Sequence changes in a minibinder against an ArsR family-like transcriptional regulator

The target was an ArsR family-like transcriptional regulator from Betaproteobacteria.

Target sequence: MAKRASAASATESDEVFELAAEVFRVMAAPMRLKIISSLCQGEKNVSQLLEEIDTTQPNMSQHLNTLYQAGVLGRRREGVQIYYRIINDRVVTLCRAVCTQIAIEADSR

Starting binder sequence: SKEKKEEEMRMLALMLRALLSFILILIREAKAMGKKKPMKKLADEVREAIEDNKEFVKENPSEAIEEVLAEFEERLERILNS

All structures and shifts in binding described here were predicted by a computational model, and none was measured.

The first mutant combined L12W and L19F in the binder's first helix, and the calculation strongly disfavored it. In the starting design, L12 lay against target L33 and K34, and L19 against target F24, M27 and L94. The mutant could not be placed reliably on the target, so its contacts gave no explanation. One or both rings may have been too bulky for a space that suited leucine. The starting design was retained.

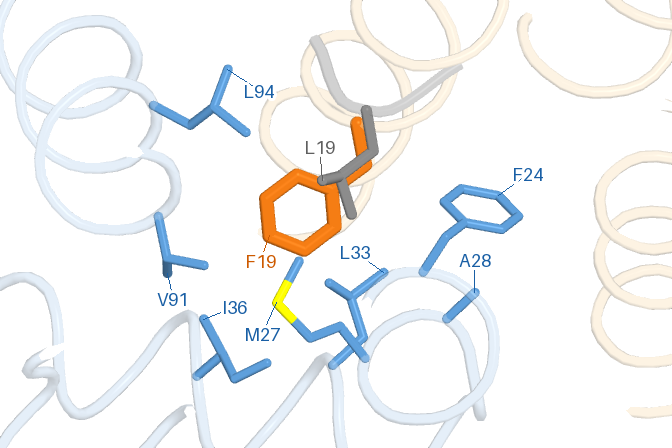
L19F among target F24, M27, A28, L33 and L94, with the old side chain in gray, the new one in orange and target residues in blue. The close-ups each come from a single predicted structure, whose polar contacts are dashed; the discussion ignores those that don't recur across predictions.

The single change F22W, also in the first helix, raised predicted affinity. Binder F22 had made no consistent contact with the target, whereas W22 reached target A20, V23, F24 and R90. The neighboring binder residue I23 also gained contact with target A20. The larger indole ring probably spanned a gap to this mostly nonpolar surface that phenylalanine had left open. This mutant became the best design so far.

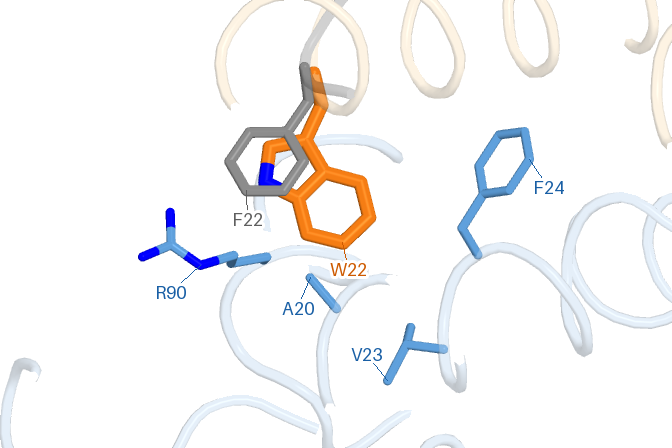
F22W with target A20, V23, F24 and R90.

With A49L and F56Y in the second helix, predicted affinity fell sharply. Binder L49 kept the alanine's contact with target F24 and added A28, while Y56 stayed against target P30 and K34 and formed a hydrogen bond to K34. Elsewhere, however, binder M15 lost target C40 and L94, and binder W22 lost target V23. Added bulk on the second helix may have disturbed the seating of the first, outweighing the local gains. Neither change was kept.

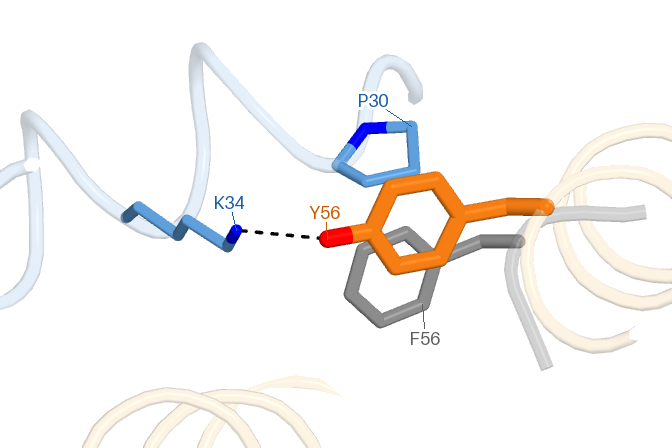
F56Y with target P30 and K34.

The calculation favored the pairing of K35R, in the loop between the helices, with N53W, in the second helix. Like the lysine, R35 formed a salt bridge with target D14 and touched F17, and it also reached target A10. W53 preserved the asparagine's hydrogen bond to the backbone of target A28 and laid its ring against P30 and L33. Tryptophan can donate a hydrogen bond while covering nonpolar surface, which plausibly suited this site, although the two changes were not tested separately. Both were carried forward, despite lost contacts of binder L16, A18 and W22 with target L33, L94 and R90, respectively.

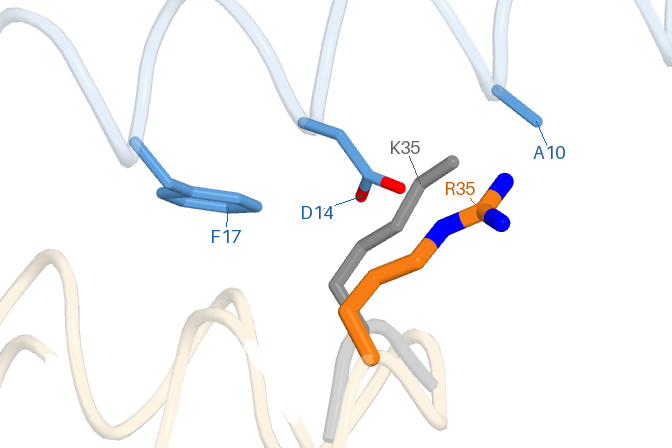
K35R with target A10, D14 and F17.

A18V together with R35Y left predicted affinity about the same. Binder A18 had only grazed target L94, and valine made fuller contact. Y35 gave up the salt bridge with target D14, hydrogen bonded to target S13 and remained against F17. Binder W22, I23 and E29 lost their respective contacts with target V23, A20 and F17. Gains and losses may have balanced, and the best design so far stayed as it was.

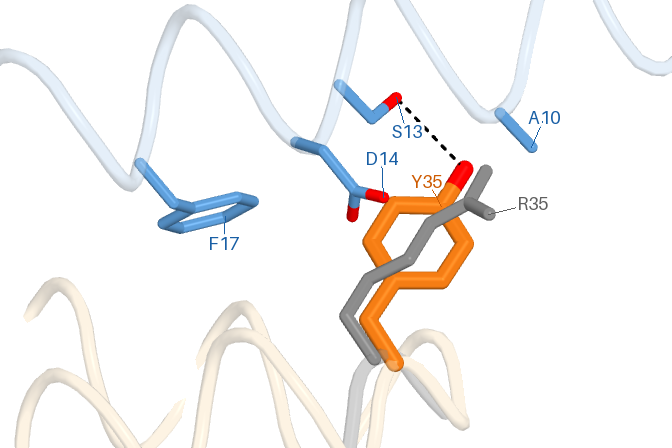
R35Y with target A10, S13, D14 and F17.

The calculation was essentially indifferent to V46I in the second helix. Valine and isoleucine both touched target F24, and binder I23 lost its contact with target A20. The extra carbon found no new partner, which suggested that valine already supplied what this position could offer. The change was not adopted.

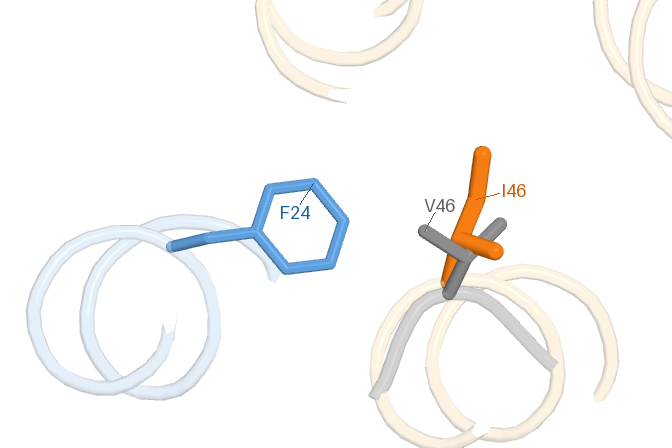
V46I with target F24.

A large fall in predicted affinity followed L19Y and W22I. Binder L19 had contacted target F24, M27, A28 and L33; tyrosine kept F24 and M27 but exchanged the others for L94. At binder position 22, isoleucine touched only target L94, leaving the surface at A20, V23 and F24 that tryptophan had covered. Binder M11, I23 and D52 also lost contacts. Removing the beneficial tryptophan probably contributed, and a larger, more polar ring at position 19 may have added to the cost. Both changes were discarded.

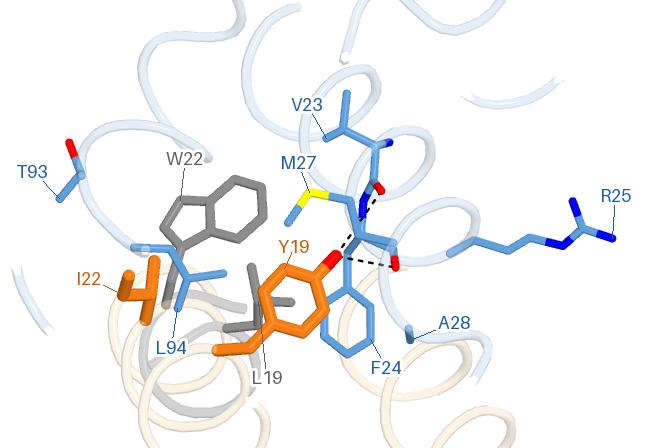
L19Y and W22I with target V23, F24, M27, A28 and L94.

Combining L26V with the reversion R35K made little difference to predicted affinity. The smaller V26 still reached target F17, and K35 maintained both the salt bridge with target D14 and contact with F17. Binder L16 regained target L33, while binder K41 lost target A21. The apparent equivalence of lysine and arginine pointed to N53W as the likelier source of the earlier gain, although L26V complicated that comparison. The best design so far kept L26 and R35.

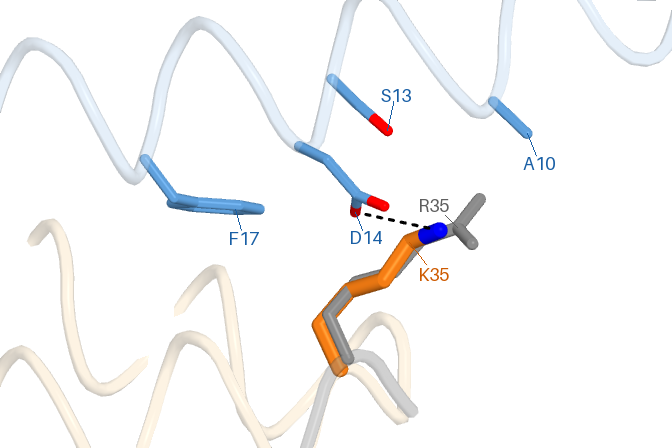
R35K with target A10, S13, D14 and F17.

The mutant carrying M15Q and L20R was disfavored by the calculation. Binder M15 had nestled among target L33, I36, S37 and V98, of which glutamine retained only L33 and V98. Binder L20 had touched target F24, but arginine found no stable partner. Target R109 formed a new salt bridge with binder E7, yet also came near the like charge of binder R10. Placing polar side chains against largely hydrophobic surface was the probable cost, though its division between the changes was unresolved. Neither was retained.

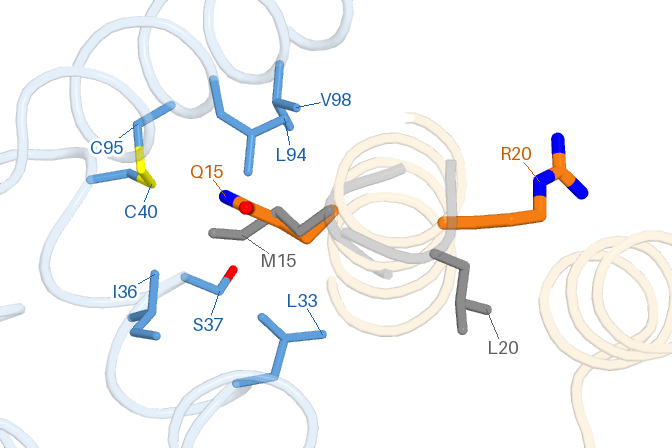
M15Q and L20R, shown with target L33, I36, S37, C40 and V98.

Predicted affinity held steady with A30S, near the end of the first helix. Serine touched target F17 as alanine had, while binder R35 lost its contact with that ring. The position appeared to tolerate a small polar side chain, but the hydroxyl gained no hydrogen bond to the target. Alanine was kept.

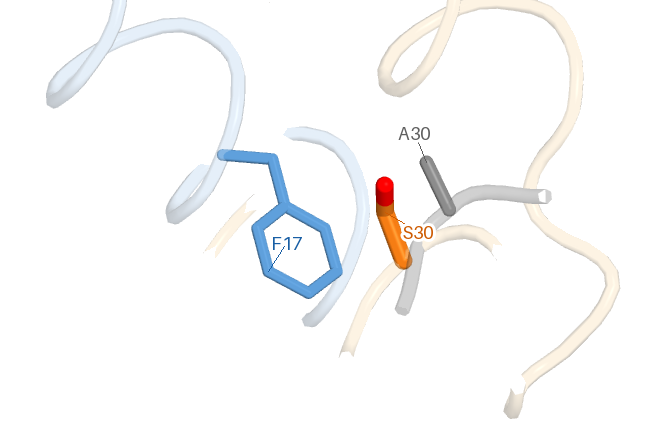
A30S with target F17.

M33Q was neither favored nor disfavored by the calculation. Glutamine took over the methionine's contact with target F17, and binder R35 gained a hydrogen bond to the backbone of target A10. A polar side chain of similar length was apparently acceptable here, perhaps because its amide could stay solvated near the edge of the interface. The change was not carried forward.

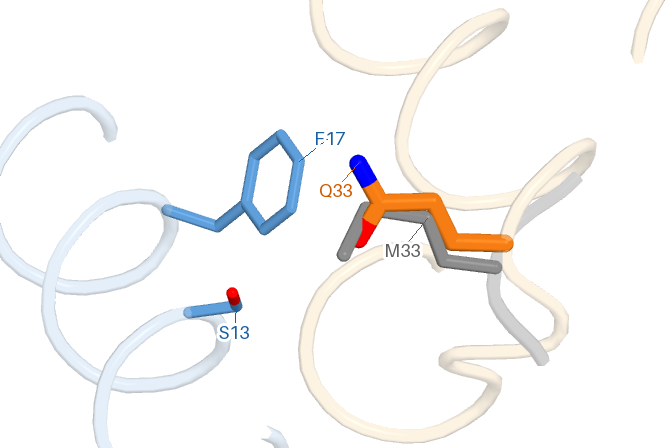
M33Q with target S13 and F17.

When R35M was paired with A49Y, predicted affinity dropped steeply. M35 lay against target S13, D14 and F17 but could not form the salt bridge. Y49 extended beyond target F24 to R25 and A28 and hydrogen bonded to the R25 backbone. Other contacts shifted: binder E45 gained a salt bridge with target R25, for example, while binder I23, E29 and K41 lost target A20, F17 and A21, respectively. Because loss of the D14 salt bridge had been tolerated in the R35Y mutant, and the A49L mutant had also fared poorly, crowding at position 49 was the more plausible cause. The pair was rejected.

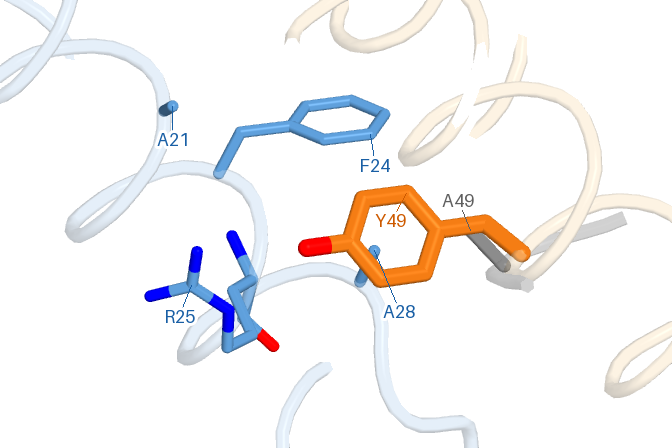
A49Y with target A21, F24, R25 and A28.

R10H and A18G, both in the first helix, produced a rise in predicted affinity. Binder R10 had formed a salt bridge with target E105, whereas histidine hydrogen bonded to that glutamate and rested against it. G18, like alanine, only brushed target L94. Binder L16 and W22 recovered target L33 and R90, respectively, while W22 lost target V23, I23 lost target A20 and R35 lost target F17. A snugger fit at E105 or extra room beside position 18 could have helped, but the contacts did not settle which. The double mutant became the best design so far.

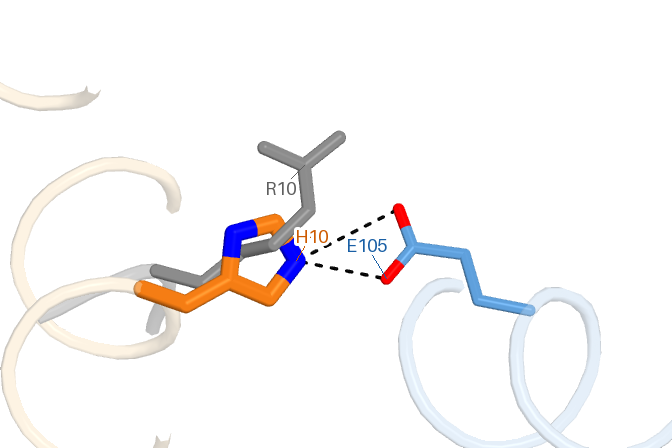
R10H with target E105.

Introducing L16F and R35L had no appreciable effect on predicted affinity. F16 contacted target L33 just as leucine had. L35 replaced the salt bridge to target D14 with nonpolar contacts to A10 and F17. The result was consistent with a loop position that could trade charge pairing for hydrophobic contact, and with enough space at position 16 for a ring. Neither change was adopted.

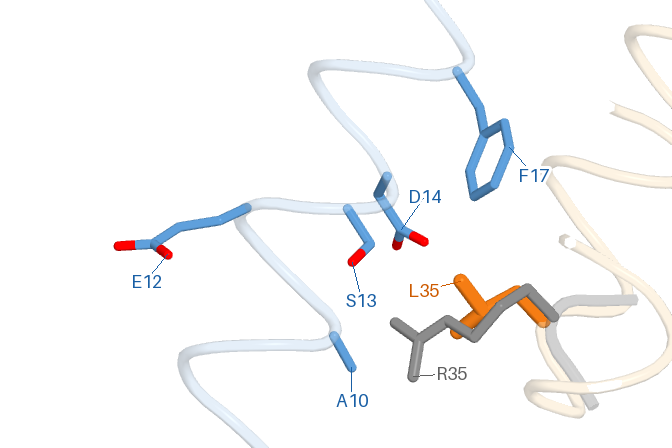
R35L with target A10, E12, S13, D14 and F17.

For I23M with V46Y, predicted affinity was roughly unchanged. Methionine preserved the isoleucine's contact with target F24, whereas Y46 made only marginal contact with that residue, less than valine had. The tyrosine ring may have turned away from the interface, which would explain why its bulk brought no evident gain or penalty. The best design so far retained I23 and V46.

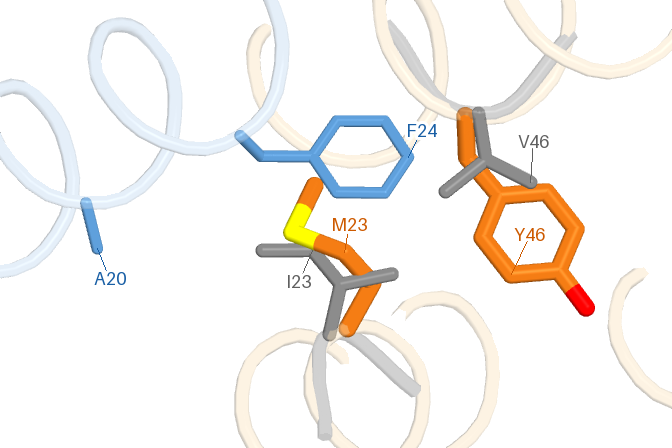
I23M and V46Y with target A20 and F24.

The calculation placed the mutant with I23F and R35H about level with the best design so far. F23 covered target A20 and F24, but binder W22 lost those same residues, suggesting that one ring had simply displaced the other. H35 hydrogen bonded to target D14 in place of the salt bridge and touched A10, S13 and F17. Binder P38 and L42 gained contacts with target E18 and A20, respectively, without a net benefit. These changes were not kept.

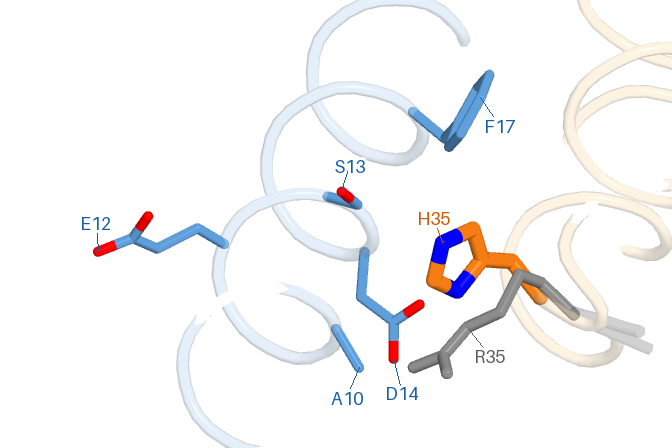
R35H with target A10, E12, S13, D14 and F17.

The best design overall carried R10H, A18G, F22W, K35R and N53W. Its predicted affinity was far above that of the starting design, and its interface was modelled with confidence.

Final binder sequence: SKEKKEEEMHMLALMLRGLLSWILILIREAKAMGRKKPMKKLADEVREAIEDWKEFVKENPSEAIEEVLAEFEERLERILNS

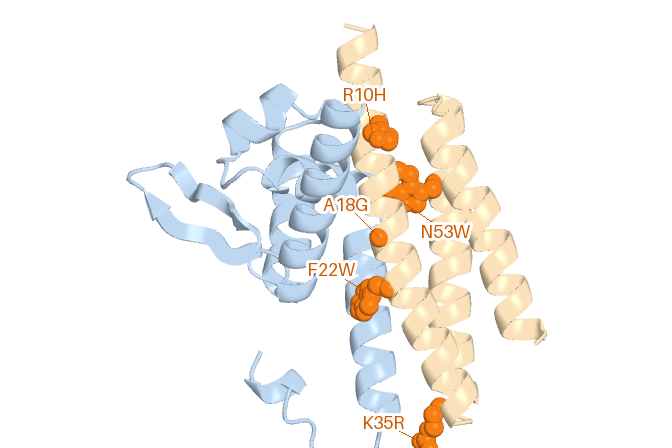
The whole final complex, with the target in pale blue, the binder in pale orange and the side chains that differ from the start as orange spheres.

Taken together, the predictions favored a largely hydrophobic face spread over two binder helices. Binder M11, L12, L14 and M15 covered the target surface around L33, S37, V98 and I102, while binder L19, L20, W22, I23, V46 and A49 surrounded target F24. Tryptophan at position 22 was the only gain traced to a single change. Tryptophan at 53, joining a backbone hydrogen bond with contact to target P30 and L33, was favored alongside arginine at 35. Histidine at 10, facing target E105, was favored alongside glycine at 18. The region near target D14 and F17 was more permissive, accepting charged, aromatic or aliphatic residues at binder position 35 and polar ones at 30 and 33.

The predictions argued for keeping leucine at binder positions 12 and 19, alanine at 49 and nonpolar side chains at 15 and 20. The features to avoid, each inferred from paired changes, were aromatic rings at 19 and possibly 12, larger residues at 49, polar or charged residues at 15 and 20, and loss of the large ring at 22.